# Substitutions in a nanobody designed against ClpS

The target is the ATP-dependent Clp protease adapter protein ClpS from Pseudomonadota.

Target sequence: MANLPNTTRPADHDTALKPEVAKPKLPPMFKVLLLNDDYTPMEFVVECIERFFNKSREQATQIMLKVHTEGVAVCGVYPQDIAETKMNQVLNYAKAQQHPLQCVVEPA

Starting nanobody, numbered sequentially rather than by an antibody scheme: DVQLVESGGGLVQPGGSLRLSCAASGFTLIDYIVGWFRQAPGKEREFIGAIVWSEGITFYAVSVKGRFTISRDNSKNTLYLQMNSLRPEDTAVYYCAAVAFSGPFKPGGDYWGQGTLVTVSS

Structure prediction before any mutation:
Amino acid sequence: MANLPNTTRPADHDTALKPEVAKPKLPPMFKVLLLNDDYTPMEFVVECIERFFNKSREQATQIMLKVHTEGVAVCGVYPQDIAETKMNQVLNYAKAQQHPLQCVVEPA
Amino acid sequence: DVQLVESGGGLVQPGGSLRLSCAASGFTLIDYIVGWFRQAPGKEREFIGAIVWSEGITFYAVSVKGRFTISRDNSKNTLYLQMNSLRPEDTAVYYCAAVAFSGPFKPGGDYWGQGTLVTVSS
Repeated sequence: MANLPNTTRPADHDTALKPEVAKPKLPPMFKVLLLNDDYTPMEFVVECIERFFNKSREQATQIMLKVHTEGVAVCGVYPQDIAETKMNQVLNYAKAQQHPLQCVVEPA
Repeated sequence: DVQLVESGGGLVQPGGSLRLSCAASGFTLIDYIVGWFRQAPGKEREFIGAIVWSEGITFYAVSVKGRFTISRDNSKNTLYLQMNSLRPEDTAVYYCAAVAFSGPFKPGGDYWGQGTLVTVSS
């Protein structure tokens, strides 16, 4: 059966002249990662995580500590264009404040 | 001298409770995030939970949420970990650590205790 979703369908099922709509596939997902460095203030890292990844202060502090102790942590998982936008927001903000904070995107 | 000293470890039966202490000397904890980590034999160190000292905000790893509680006593410059409903999987050396929240990321600014062993034996 075509396109059983499998979707949360609206309550319609009709035929004929409508073009067949392909079931949306989830786009490839990407992790946005922060990396530890020797110079960026920890409070700045918490602020970046809160501001750009919509995390509570508690969540952002926990992610920051993971970066500090493990060298790297995931801040979020998004489709590629959104992940790259988040990465660039962090890099631009860090550069504007003269911090060497590094942020990268990897496939999830 | 600056140091963190953990105490309160020991042998406990599954389902039991234990309270760990971490006393700081030579510095005050007000500017620190202070927390608990554990390391079981052959495993990597695992974050357990921490408190932002000045704010009193606590947060926990999913593996212990609901069973472990962090508290502090400012007058004694001491962090506590109350561990309830202990399981054999909680067997580890437990470390206290203090991380300067207003400081840079650089390694070597953190203080670590030497650890206290907790054994949960069935």

All structures and binding changes described here are computational predictions, not experimental observations.

## 1. Positions 50 and 101

The starting design, which serves as the first reference, receives alanine 50 to isoleucine in CDR2 and phenylalanine 101 to tyrosine in CDR3. Ala50 grazes target Leu65, while Phe101 rests against target Glu43, Val46 and Met64.

The variant is predicted to be less able to bind ClpS. It has no reliable pose, so contacts cannot show whether the branched isoleucine or the added hydroxyl is responsible.

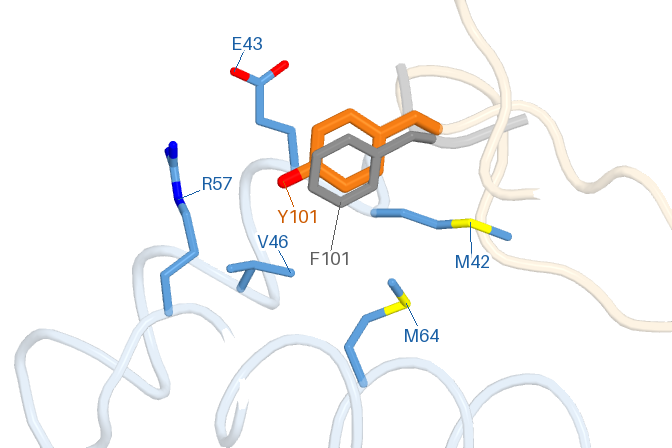
Phenylalanine 101 to tyrosine, with the old side chain gray, the new one orange, and target Met42, Glu43, Val46, Arg57 and Met64 blue. In every panel, a dashed line is a polar contact in that particular model; only those that persist from model to model count as bonds in the text.

## 2. Positions 55 and 105

This variant pairs glutamate 55 to leucine in CDR2 with phenylalanine 105 to histidine in CDR3. Glu55 forms a salt bridge with target Arg57. Phe105 sits among target Asn36, Asp37, Val45, Met64, Val67 and His68, and its backbone hydrogen-bonds to target Thr40 and His68.

The prediction places the variant below the reference, without a dependable pose. Either removing the charge or putting a polar ring among largely hydrophobic neighbours could account for this.

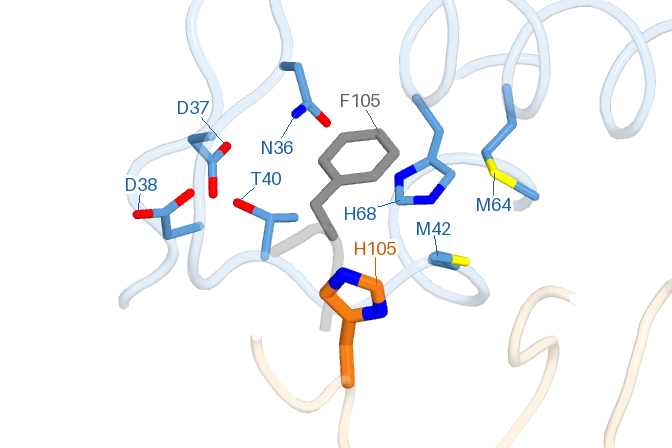
Phenylalanine 105 to histidine, overlaid on the reference pose near target Asn36, Met64 and His68.

## 3. Positions 33 and 105

Isoleucine 33 to aspartate in CDR1 accompanies phenylalanine 105 to leucine. Ile33 lies against target Leu65, and Phe105 occupies the pocket beside target Met64.

The computed verdict is strongly detrimental, and the binder cannot be placed with confidence. A carboxylate beside target Leu65 is plausibly costly, and leucine may fit the pocket poorly, but the effects cannot be separated.

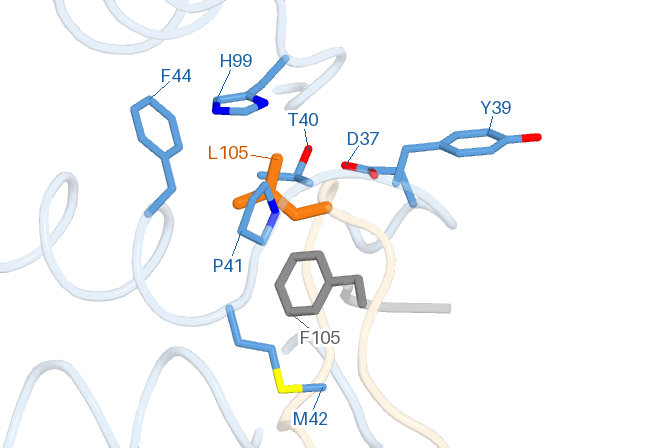
Phenylalanine 105 to leucine, overlaid on the reference pose with target Asp37, Tyr39, Thr40 and Met42.

## 4. Positions 33 and 105

Isoleucine 33 to methionine and phenylalanine 105 to serine alter the same contacts, with target Leu65 and the pocket respectively.

The model indicates a much weaker interface and yields no trustworthy pose. Methionine keeps position 33 hydrophobic, so an underfilled pocket around the small, polar serine is a reasonable but unproven explanation.

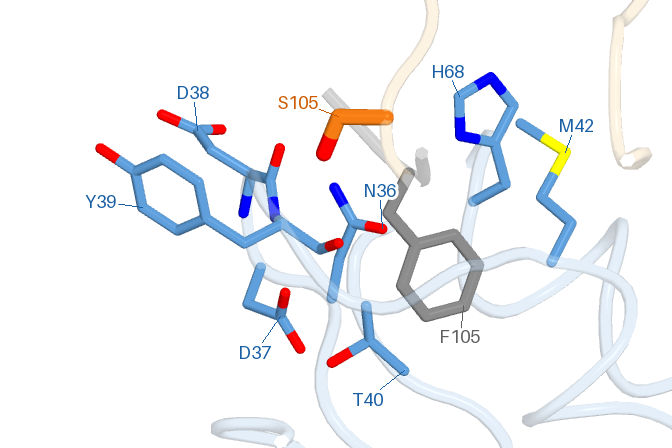
Phenylalanine 105 to serine, overlaid on the reference pose near target Asn36, Thr40 and His68.

## 5. Position 104

Proline 104 to arginine replaces a CDR3 residue that leans on target Tyr39.

With this substitution, predicted binding holds roughly steady, and the reference is retained. The binder adopts a different pose, in which Arg104 has no persistent target contact. The result therefore says little about how arginine suits the original site.

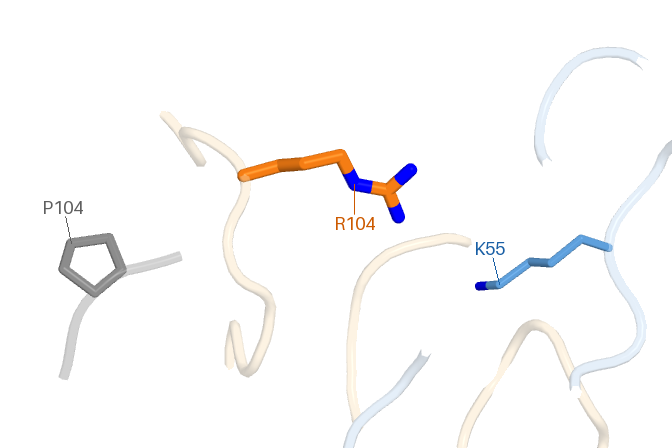
Proline 104 to arginine, with the reference binder overlaid on the variant's pose and target Lys55 drawn.

## 6. Positions 52, 101, 105 and 106

Valine 52 to tyrosine in CDR2 joins phenylalanine 101 to histidine, phenylalanine 105 to tryptophan and lysine 106 to leucine in CDR3. Val52 brushes target Thr61, both phenylalanines contact target Met64, and Lys106 lies against target Asp38.

Compared with the reference, the variant ranks far lower for predicted binding. No reliable pose emerges. Tryptophan may be too large for the pocket, although any of the substitutions could contribute.

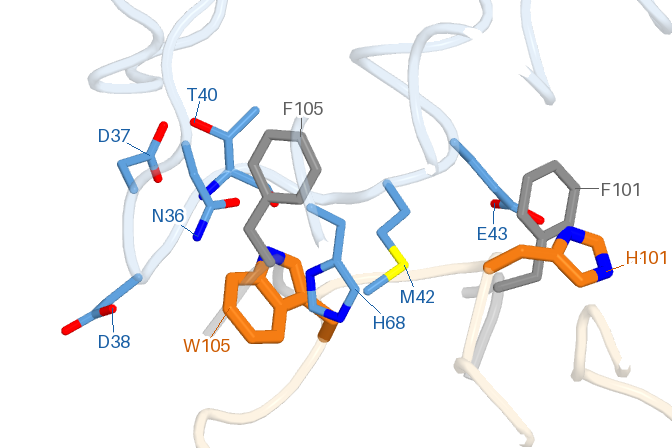
Phenylalanine 105 to tryptophan and phenylalanine 101 to histidine, overlaid on the reference pose near target Met42, Glu43 and His68.

## 7. Positions 33 and 103

Isoleucine 33 to leucine is combined with glycine 103 to serine in CDR3. Ile33 contacts target Leu65, and Gly103 shares a backbone hydrogen bond with target Met42.

The variant is expected to bind less well, and its placement is uncertain. Serine may disfavour a loop conformation open to glycine, or leucine may meet the target helix less snugly.

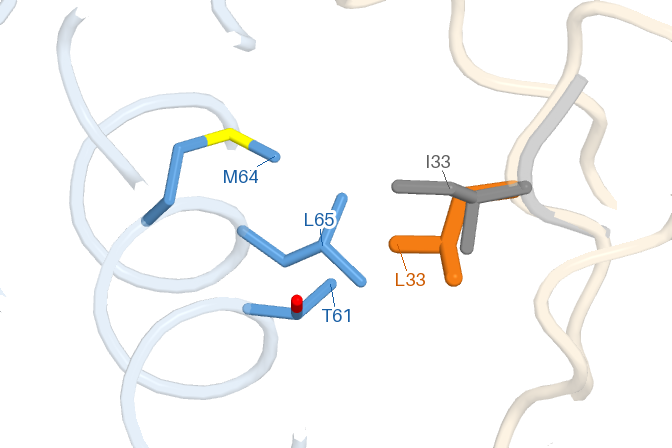
Isoleucine 33 to leucine, overlaid on the reference pose beside target Thr61, Met64 and Leu65.

## 8. Position 102

Serine 102 to arginine changes a CDR3 residue in marginal contact with target Glu43.

The prediction puts the variant about level with the reference, and it is not carried forward. Arg102 lies against target Glu43 and forms a salt bridge with it, while binder Ile57 gains contact with target Arg57. The cost of desolvating and ordering the charged side chains may cancel their attraction.

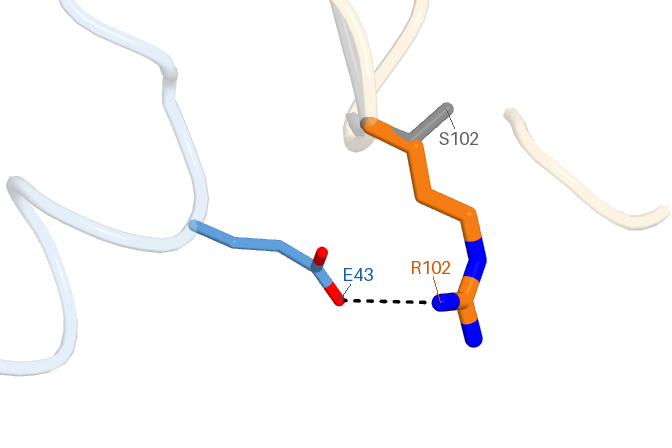
Serine 102 to arginine beside target Glu43.

## 9. Position 50

Alanine 50 to phenylalanine enlarges a side chain that only just reaches target Leu65.

The substitution is computed to be essentially inconsequential, so the reference stands. Phe50 contacts target Thr61, Gln62 and Leu65, but binder Phe59 exchanges target Thr61 and Leu65 for Glu58 and Gln59. Binder Phe37 loses target Thr69, while binder Ile57 gains target Arg57. The new ring appears mainly to take over surface that was already covered.

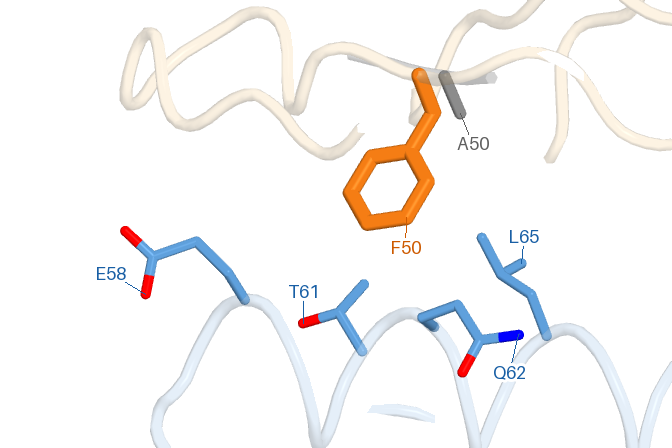
Alanine 50 to phenylalanine with target Glu58, Thr61, Gln62 and Leu65.

## 10. Positions 59, 101, 103 and 105

The substitutions are phenylalanine 59 to tyrosine, phenylalanine 101 to histidine, glycine 103 to arginine and phenylalanine 105 to arginine. Phe59, in CDR2, covers target Thr61, Gln62 and Leu65. The others engage target Val46, the Met42 backbone and the pocket, respectively.

According to the model, the interface weakens greatly, leaving no credible pose. Burying a charge at position 105 is a likely penalty, though it is not isolated here.

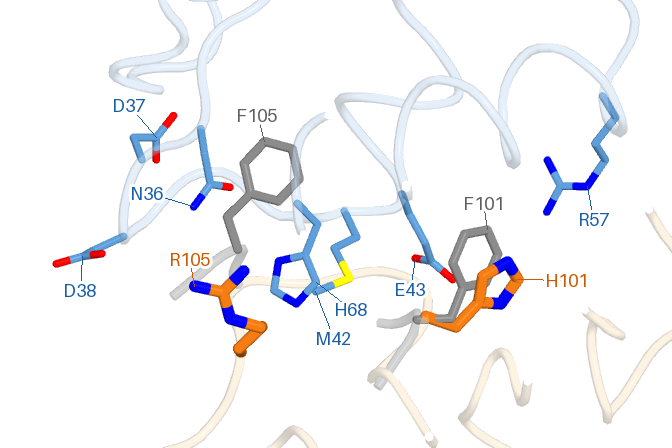
Phenylalanine 105 to arginine and phenylalanine 101 to histidine, overlaid on the reference pose near target Asp37, Met42 and Glu43.

## 11. Positions 33, 58, 105 and 107

This variant combines isoleucine 33 to asparagine, threonine 58 to arginine, phenylalanine 105 to asparagine and proline 107 to lysine. Ile33 meets target Leu65 and Phe105 fills the pocket. Thr58 in CDR2 and Pro107 in CDR3 skim target Glu58 and Asp38, respectively.

Predicted binding ranks far below that of the reference, and the pose is unresolved. Any attraction between the added positive charges and the acidic target residues is probably outweighed by the loss of hydrophobic side chains.

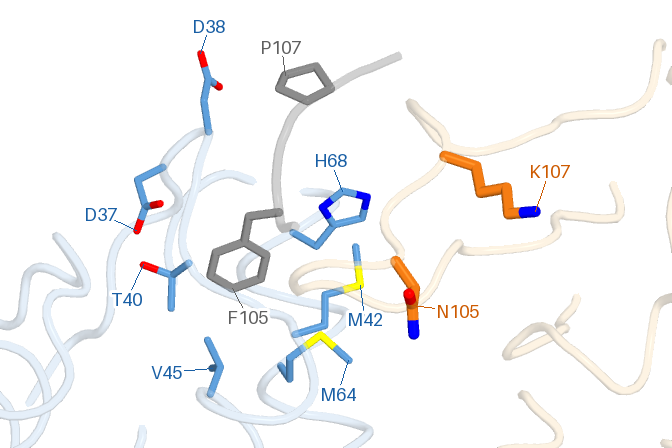
Phenylalanine 105 to asparagine and proline 107 to lysine, overlaid on the reference pose near target Asp38, Val45 and Met64.

## 12. Position 50

Alanine 50 to isoleucine is now made alone, where Ala50 lightly touches target Leu65.

The variant is predicted to be less able to bind and lacks a dependable pose, so this substitution could suffice to explain variant 1. Because phenylalanine is tolerated here, branching next to the backbone seems a likelier difficulty than size.

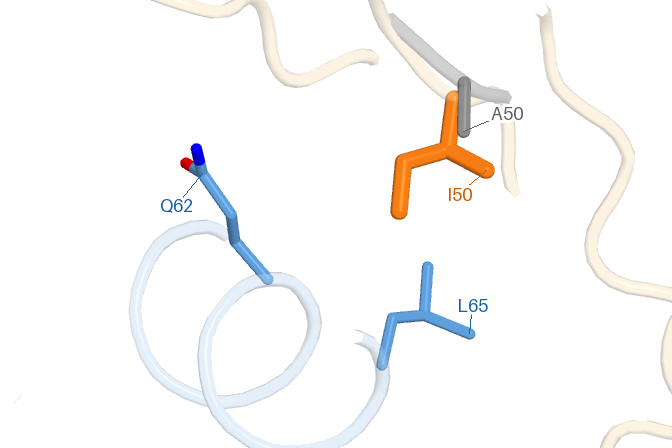
Alanine 50 to isoleucine, overlaid on the reference pose beside target Gln62 and Leu65.

## 13. Position 105

Phenylalanine 105 to methionine replaces the ring lodged between target Asn36 and Asp37 and the helical residues Val45, Met64, Val67 and His68.

The prediction places this variant far above the reference, which it replaces. Met105 keeps the backbone hydrogen bonds and the pocket contacts except target Asp37. It adds packing against target Thr40 and Met42 and a backbone hydrogen bond to target Asn36. A flexible, unbranched hydrophobic chain probably follows the pocket's shape better than a rigid ring.

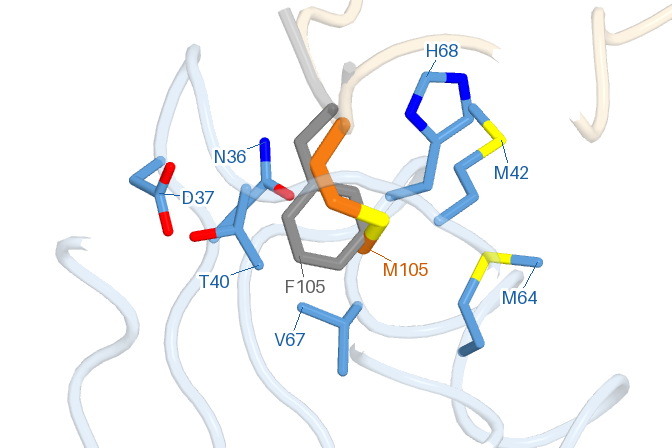
Phenylalanine 105 to methionine among target Asn36, Thr40, Met42, Met64, Val67 and His68.

## 14. Positions 106 and 109

The Met105 reference receives lysine 106 to arginine and glycine 109 to phenylalanine, both in CDR3. Lys106 contacts target Asp38, whereas Gly109 has no consistent target partner.

Predicted binding improves, and the variant becomes the reference. Arg106 retains the contact with target Asp38 and adds backbone hydrogen bonds to it and to target His68, against which Phe109 now rests. Binder Ile33, Phe47 and Ile57 gain contacts, Phe59 and Phe101 lose some, and Met105 gives up its hydrogen bond to target His68. The pair may enclose the pocket's rim more fully, but neither can be credited alone.

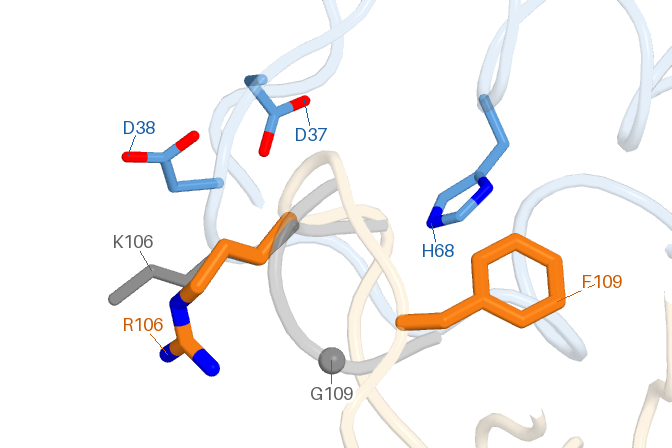
Lysine 106 to arginine and glycine 109 to phenylalanine with target Asp37, Asp38 and His68.

## 15. Positions 99, 100, 102 and 104

CDR3 next receives valine 99 to isoleucine, alanine 100 to aspartate, serine 102 to glycine and proline 104 to arginine. Val99 contacts target Met42, which Ala100 only grazes. Ser102 brushes target Glu43, and Pro104 rests on target Tyr39.

The computed verdict is beneficial, and all four substitutions enter the reference. Arg104 lies along target Tyr39 and Thr40 and hydrogen-bonds to the Tyr39 backbone. Ile99 and Asp100 keep their predecessors' contacts, while Gly102 has no lasting one. Arginine 104 alone is neutral in variant 5, so any benefit from it presumably depends on the accompanying or earlier substitutions.

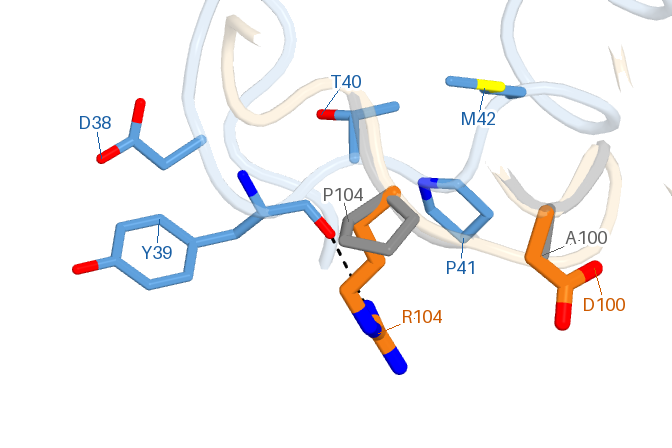
Proline 104 to arginine and alanine 100 to aspartate near target Tyr39, Thr40 and Met42.

## 16. Positions 52 and 106

Valine 52 to alanine is paired with arginine 106 to leucine. Val52 skims target Thr61 and Leu65, while Arg106 lies against target Asp38 and makes backbone hydrogen bonds to target Asp38 and His68.

The variant ranks below the reference for predicted binding and is not kept. Both new residues preserve the old contacts. However, binder Phe101 loses target Met42 and Met64, and binder Trp53 gains target Glu43, Val46 and Arg57. The decline may reflect this repacking or the loss of positive charge near target Asp38.

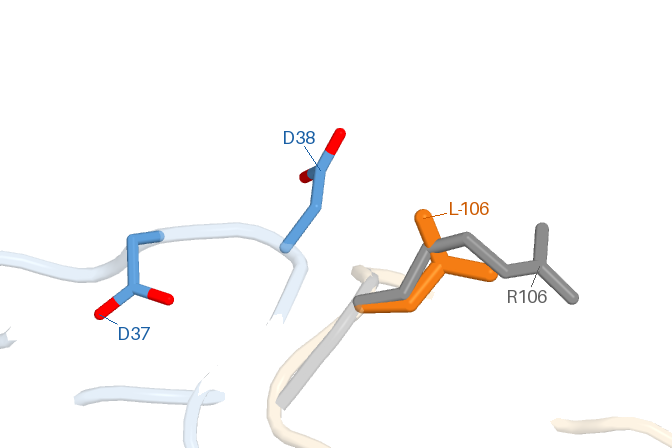
Arginine 106 to leucine beside target Asp37 and Asp38.

## The resulting design and the preferences of ClpS

The best design is variant 15, which is predicted to bind far better than the starting nanobody and has a confidently modelled interface. It carries Ile99, Asp100, Gly102, Arg104, Met105, Arg106 and Phe109, all in CDR3.

Final sequence: DVQLVESGGGLVQPGGSLRLSCAASGFTLIDYIVGWFRQAPGKEREFIGAIVWSEGITFYAVSVKGRFTISRDNSKNTLYLQMNSLRPEDTAVYYCAAIDFGGRMRPGFDYWGQGTLVTVSS

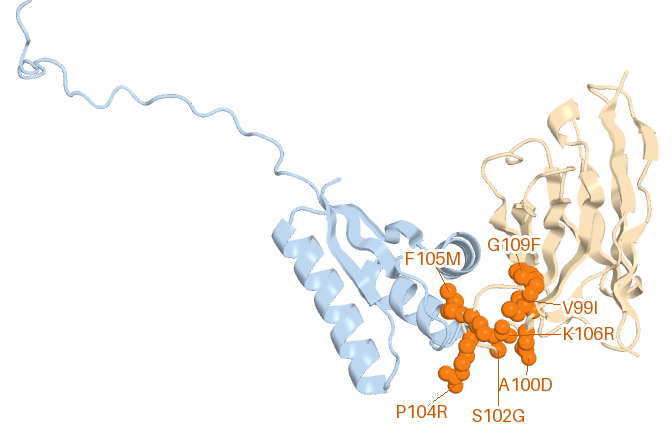
The final complex, with ClpS pale blue, the binder pale orange and side chains that differ from the start as orange spheres.

The predictions favor, above all, a flexible hydrophobic side chain at binder position 105, where methionine gives the only gain traceable to a single substitution. Around it, the backbones of Gly103, Met105 and Arg106 pair with those of target Met42, Thr40 and Asp38. Arginines at 104 and 106 beside the acidic target loop, and an aromatic ring at 109 against target His68, are favored within their combinations.

The best design also keeps hydrophobic side chains at 33, 59, 99 and 101 over the patch formed by target Met42, Met64 and Leu65. Binder Ile57 lies along the same helix as target Leu65, and binder Glu55 pairs with target Arg57.

The predictions disfavor isoleucine at 50. They also disfavor the combinations that replace Ile33, Glu55, Phe101 or Gly103, put leucine at 106, or put a polar residue, leucine or tryptophan at 105, although none of these is tested alone. Extra contacts need not help, since neither a salt bridge from 102 nor a ring at 50 improves predicted binding.